Q: What is the target?

A: VanY, a D-alanyl-D-alanine carboxypeptidase associated with vancomycin resistance. The site spans helical residues such as Lys53, Met54 and Tyr64, a strand from Ile71 to Ile75, and nearby loops. All structures and binding outcomes here are computational estimates, not measurements.

Q: The target sequence is: MDRAPEGKWIEKNAWKYGFILRYPSDKTDVTGIQYEPWHIRYVGLPHSTIMQKMNLALEEYLNYLKEEESISASIEGKKYTMSYYRFFQNKTMDVEIPLNEFREISVNNMDGVIMTTSS

The starting nanobody, numbered sequentially along its chain, is: QVQLVESGGGPVEAGGSLRLSCAASGRTKGLAQMAWFRQAPGKEREFLSVLLVVNGPASIADSVKGRFTMSRDPAKITVYLQMNGLKPEDTAVYYCAARRTLILDGGYTEDQFDDWGQGTQVTVSS

Computed backbone of the complex, before any changes:
Amino acid sequence: MDRAPEGKWIEKNAWKYGFILRYPSDKTDVTGIQYEPWHIRYVGLPHSTIMQKMNLALEEYLNYLKEEESISASIEGKKYTMSYYRFFQNKTMDVEIPLNEFREISVNNMDGVIMTTSS
Amino acid sequence: QVQLVESGGGPVEAGGSLRLSCAASGRTKGLAQMAWFRQAPGKEREFLSVLLVVNGPASIADSVKGRFTMSRDPAKITVYLQMNGLKPEDTAVYYCAARRTLILDGGYTEDQFDDWGQGTQVTVSS
């Protein structure tokens, strides 16, 4: 009984610390991987919060960013802008970082980088 | 800029049902959330529901939970409000609204939405 509440706490709370469940049971058709409850992956804030609240697997979230090219979110009063830059479009990227954060995410079938800025 | 057009309003008898639609057109790229509000005569706009345009569940105001359901058309930027068990108190102008910033920790007041439709009248007779 103690293990079940602890496991549920991790699943319900890990996203608050930048982690996701990498292969959820309801996303097998998207990830191509069976449910792996032990497989937790760090993606950072605000990404883990967005994916949790939108019920998106990593593949879905990355495609969403790629299609939108830029999204904004407000989480606990803090504003984030996530921008997708296609790696192919510019082999050397000079990125002006007006804010305090740059993040890089690498996944299968992705050809770009994600910059996250906050204010 | 985005244009929001509501439809599906009209007269209905108490206990009846209506389905409202809101179609978004124009600059729809970057829309994050769409919502339904209503405004009864002499009252402020009341939040009813909001959903994430891409994916995820709808949030429904407690006052209409169990009677109203919000959904989206996966093929286009269109949201629906299914209203069941209508009461004369539900008589109002129903508005569709949209915003481009994801607000995931509340934020259901009208000043948090950027774009608004013209509204559709729902009149529930007793």

In the binder, Leu52 and, faintly, Gly56 touch target Met54, while Leu102 contacts the target's strand. Does L52K+G56S+L102R compromise binding?

A: Yes, severely, by prediction. No reliable pose emerges. Putting charges in place of two nonpolar contacts may be costly, but no mutation can be blamed individually.

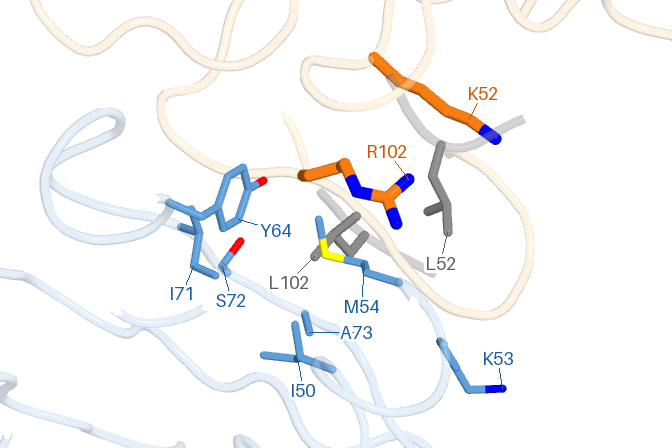
L102R and L52K near target Met54, Tyr64 and Ala73, with old side chains gray, new ones orange and target residues blue. Only one of the repeated predictions is pictured each time, with dashes for its possible hydrogen bonds; the text counts only contacts that most of the models share.

Q: What happens with G56E alone, at the glycine grazing target Met54?

A: Binding likely stays put. The glutamate finds no lasting partner, suggesting a peripheral position. The starting sequence remains the working design.

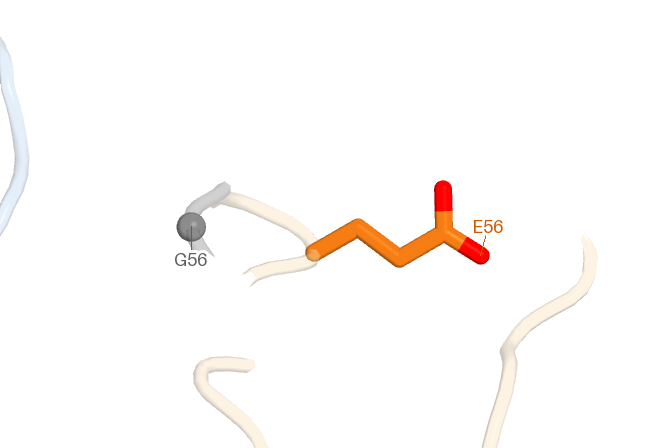
G56E, with the old binder laid onto the new pose and no target residue close enough to draw.

Q: Binder Asn55 hydrogen-bonds to the backbone of target Asn55, Thr101 rests on target Ser72 and Ala73, and Leu104 on target Ile50 and Lys53. Does N55H+T101S+L104N reduce affinity?

A: Yes, predicted affinity falls sharply, with no dependable pose. Lost nonpolar packing may contribute, though the three effects are inseparable.

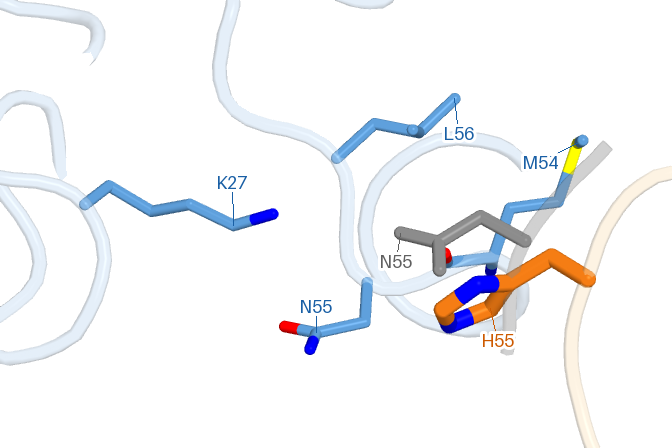
N55H beside target Met54, Asn55 and Leu56.

Q: Binder Lys29 contacts target Glu68 and Glu69, Val54 touches target Met54 and Tyr64, and Asp105 meets target Ile75 and Glu76. Does K29R+V54M+D105L make the binder stick better?

A: No, modelled binding worsens. The methionine adds target Leu56, and the leucine adds target Trp15, Thr49 and Lys53. However, the arginine trades a salt bridge for target Glu67's backbone, and hydrogen bonds from binder positions 30 and 105 disappear. Which change matters most is unclear.

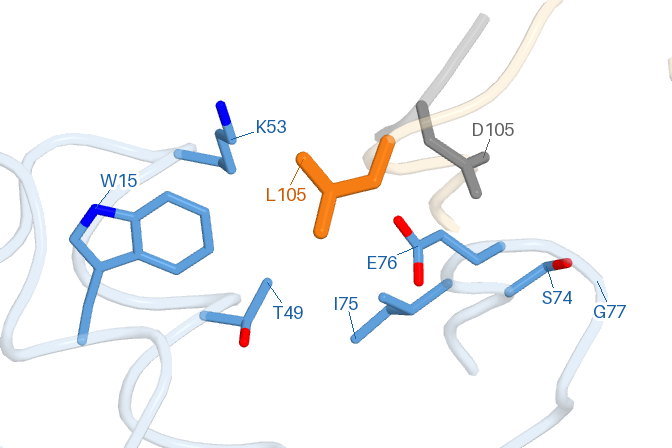
D105L among target Trp15, Thr49, Lys53, Ile75 and Glu76.

Q: Binder Gly30 makes a backbone hydrogen bond to target Glu68. Imagine changing only that residue, with G30I. How does affinity compare?

A: It is predicted to be far lower, and the pose becomes uncertain. A branched side chain may crowd the target or prevent a CDR1 conformation that glycine allows.

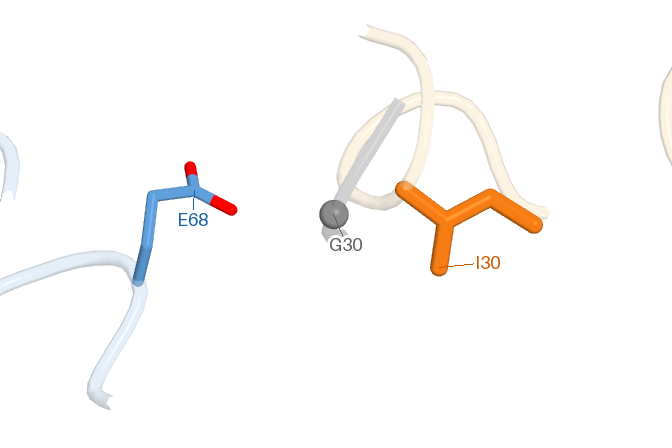
G30I beside target Glu68.

Q: Tell me if V54H+G56L+D105N compromises binding. The old residues touch target Met54 and Tyr64, Met54, and Ile75 and Glu76, respectively.

A: Yes, computed binding is weaker. Without a trustworthy pose, there are no contacts to explain why.

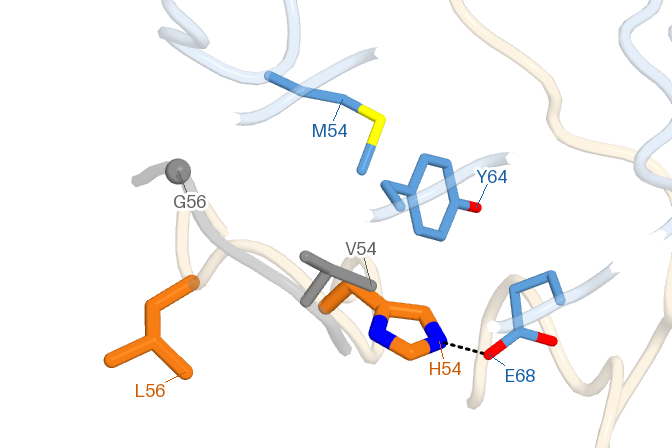
V54H and G56L near target Met54, Tyr64 and Glu68.

Q: Binder Leu102 rests on target Ala73 and pairs backbone to backbone with Ser72 and Ser74. What happens with L102F?

A: Binding likely goes up. Phenylalanine keeps those contacts and also reaches target Met54, Tyr64 and Ile71, apparently filling a hydrophobic pocket that leucine underfills. This candidate becomes the working design.

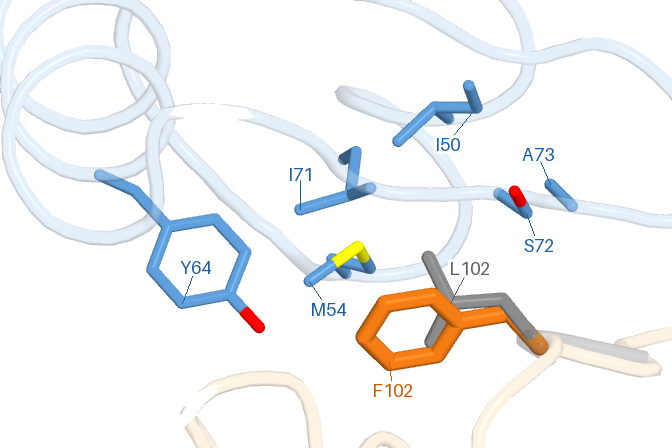
L102F among target Met54, Tyr64, Ile71 and Ala73.

Q: Binder Lys29 lies against target Glu68 and forms a salt bridge with Glu69. Does K29D reduce affinity?

A: Yes, greatly, in the prediction. Aspartate holds no stable contact, and target Glu67, Glu68 and Glu69 probably repel its negative charge.

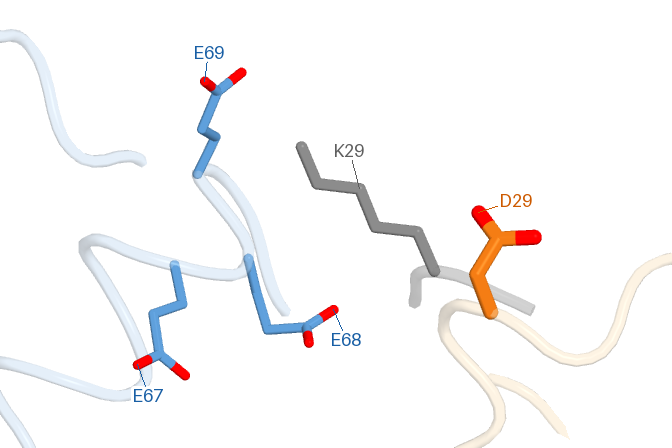
K29D near target Glu67, Glu68 and Glu69.

Q: Binder Asp105 hydrogen-bonds to target Glu76's backbone. Does D105H help the binder stick?

A: No, it is expected to bind much less well. Histidine lies against target Ile75 and Glu76 without that bond. Its ring may fit poorly, but the contacts don't explain so large a drop.

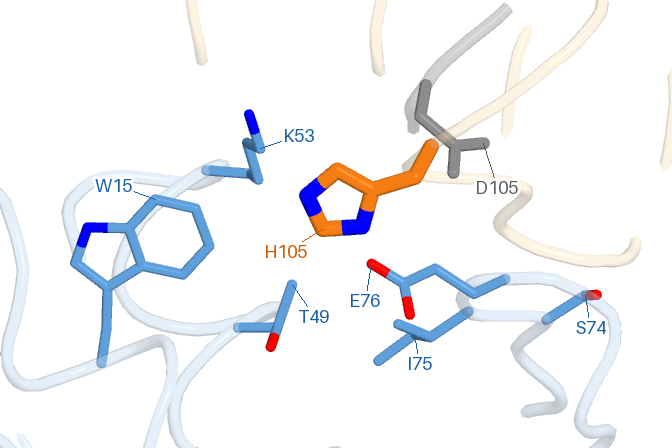
D105H near target Trp15, Ile75 and Glu76.

Q: Binder Leu104 currently leans on target Lys53. How would a version with L104Y compare?

A: Its modelled affinity is far lower. Tyrosine adds target Trp15, Thr49, Ile75 and a backbone bond to Ser74, but binder Phe102 loses target Met54, Tyr64 and Ile71. The bulky ring seems to gain its contacts by dislodging a more valuable neighbor.

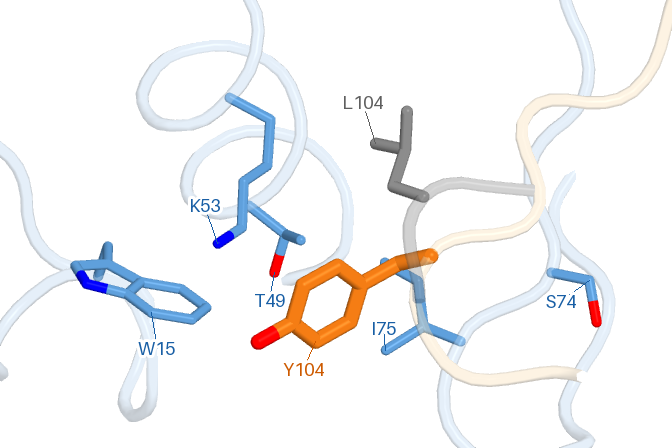
L104Y among target Trp15, Thr49, Lys53 and Ile75.

Q: Does L104M, at that same contact with target Lys53, compromise binding?

A: Yes, predicted binding declines, though less than with tyrosine. Methionine touches target Ile50 and Lys53, so the contacts offer no clear cause. Leucine's compact, less flexible shape may suit the space better.

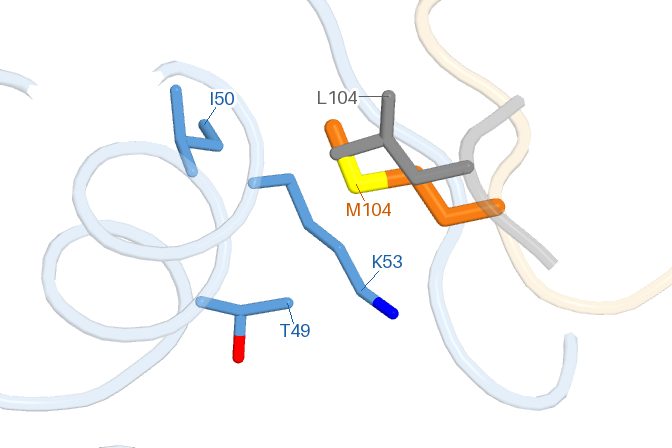
L104M beside target Thr49, Ile50 and Lys53.

Q: Binder Phe102 occupies the target's pocket and pairs with its strand. What happens with F102P?

A: Binding likely drops steeply, and no convincing pose remains. Proline lacks both the aromatic ring and a backbone NH, so it probably undermines packing and strand pairing together.

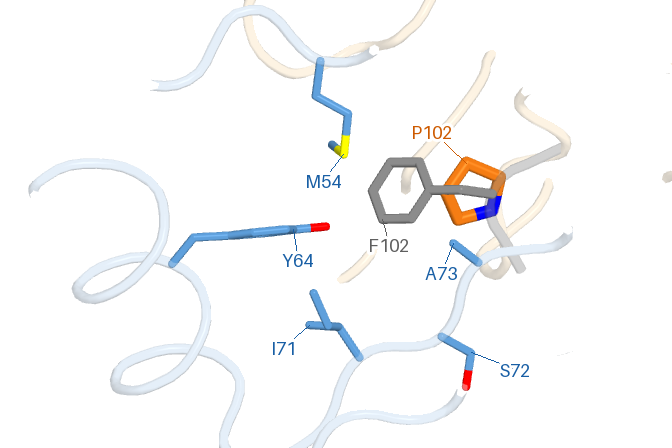
F102P near target Met54, Tyr64, Ile71, Ser72 and Ala73.

Q: Binder Lys29 contacts target Glu68 and Glu69, Leu52 touches target Met54, and Val54 now touches only target Tyr64. Does K29R+L52F+V54Y reduce affinity?

A: No, it raises predicted affinity, and all three carry into the working design. Arg29 hydrogen-bonds to target Glu67's backbone, Phe52 covers target Lys53 and Met54, and Tyr54 covers target Met54, Leu56 and Tyr64. Binder Leu104 also gains a backbone bond with target Ser74. Broader aromatic packing in CDR2 is a plausible reason, but no mutation earns individual credit.

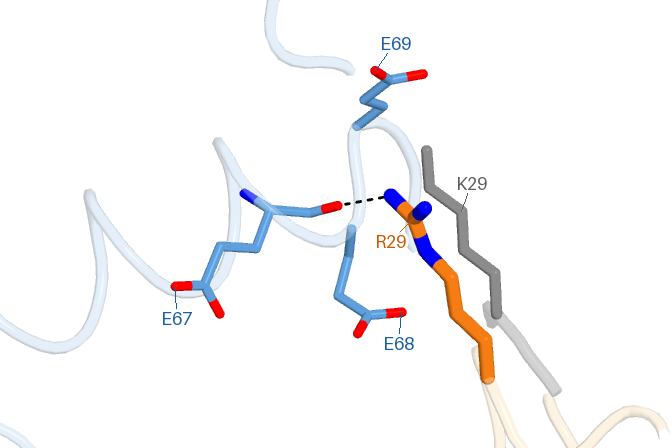
K29R beside target Glu67, Glu68 and Glu69.

Q: Binder Phe102 still sits against target Met54, Tyr64, Ile71 and Ala73. Does F102W make it stick better?

A: No, computed binding is much worse. Tryptophan keeps every contact and adds target Ile50, which leaves the loss unexplained. It may simply be too large to fit comfortably.

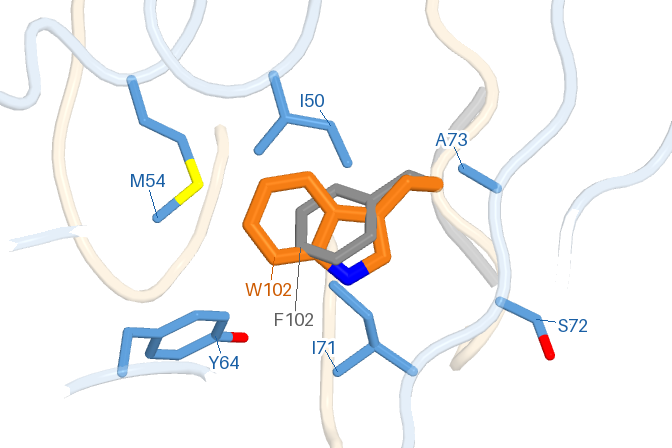
F102W among target Ile50, Met54, Tyr64, Ile71 and Ala73.

Q: Binder Asn55 now hydrogen-bonds to the backbones of target Met54 and Asn55. Imagine N55Y: how does affinity compare?

A: It is expected to be lower. The new ring settles on target Met54, Leu56 and Tyr64, giving up those bonds, while binder Tyr54 loses the first two of those partners. Binder Gly56 gains a backbone bond, but the two tyrosines appear to compete for one patch.

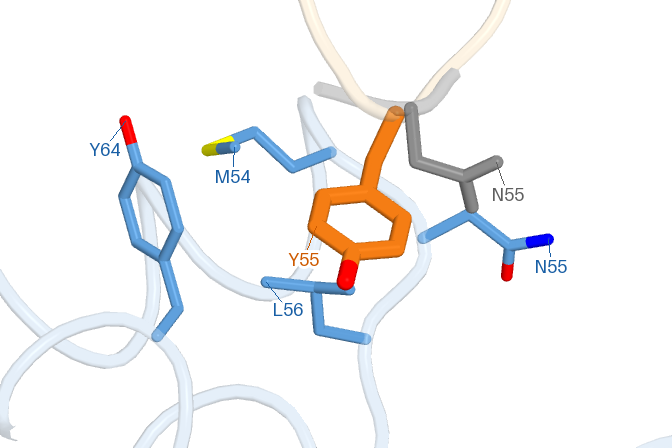
N55Y near target Met54, Asn55, Leu56 and Tyr64.

Q: Tell me if N55Q, at the same hydrogen-bonding asparagine, compromises binding.

A: No, modelled binding is about the same. Glutamine bonds to the same two target residues, suggesting that the amide matters more than its reach. The working design keeps asparagine.

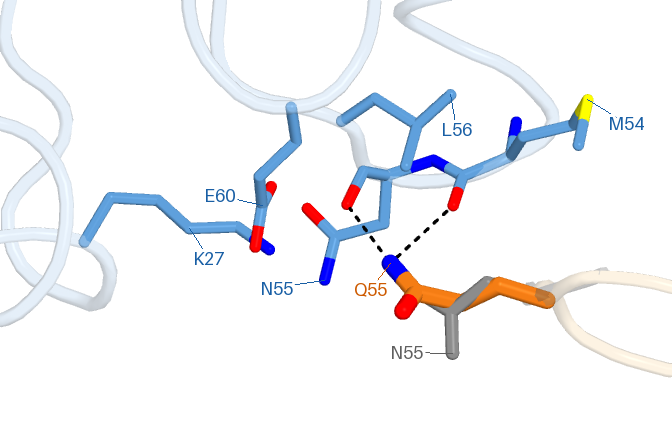
N55Q beside target Met54, Asn55 and Leu56.

Q: Binder Asp105 touches target Ile75 and hydrogen-bonds to Glu76's backbone. What happens with D105I?

A: Binding likely goes up, and the mutation is kept. Isoleucine gives up the bond and nestles against target Trp15 and Glu76. It plausibly gains a nonpolar contact while removing a negative charge beside a glutamate. Histidine's result suggests that removing the charge is not enough, and shape matters too.

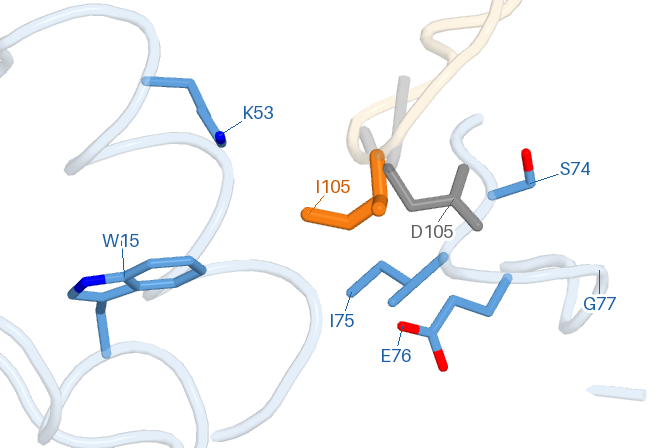
D105I near target Trp15, Ile75 and Glu76.

Q: Which design is best overall?

A: That candidate, carrying K29R+L52F+V54Y+L102F+D105I. It is predicted to bind far better than the start, with a confidently modelled interface.

Its sequence is: QVQLVESGGGPVEAGGSLRLSCAASGRTRGLAQMAWFRQAPGKEREFLSVLFVYNGPASIADSVKGRFTMSRDPAKITVYLQMNGLKPEDTAVYYCAARRTFILIGGYTEDQFDDWGQGTQVTVSS

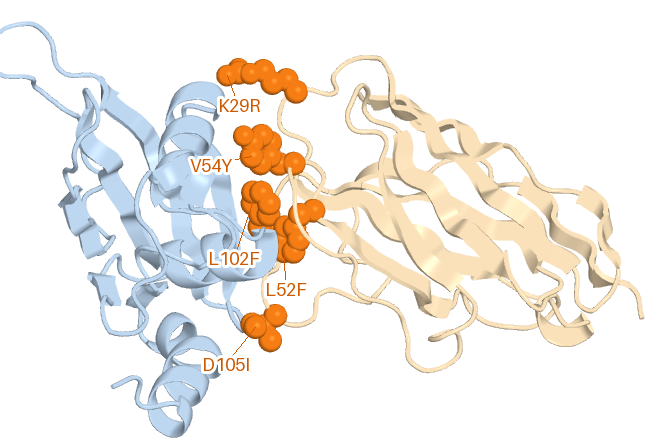
The final complex, with the target pale blue, the binder pale orange and side chains that differ from the start as orange spheres.

Q: What does this target want from a binder?

A: The predictions favor a CDR3 that pairs with the target's strand at Ser72 and Ser74, with Thr101 alongside. Binder position 102 suits phenylalanine, in the pocket lined by target Met54, Tyr64, Ile71 and Ala73. Position 104 suits leucine, and 105 isoleucine, against target Trp15.

In CDR2, they favor aromatics at 52 and 54 over target Met54, though these are supported only jointly with Arg29, and an amide at 55 to bond with the target's backbone. In CDR1, they favor a positive residue at 29, facing the target's glutamates, and glycine at 30.

They disfavor aspartate at 29, isoleucine at 30, proline or tryptophan at 102, methionine at 104 and histidine at 105. Avoid also tyrosine at 55 or 104, where extra contacts come at a neighbor's expense.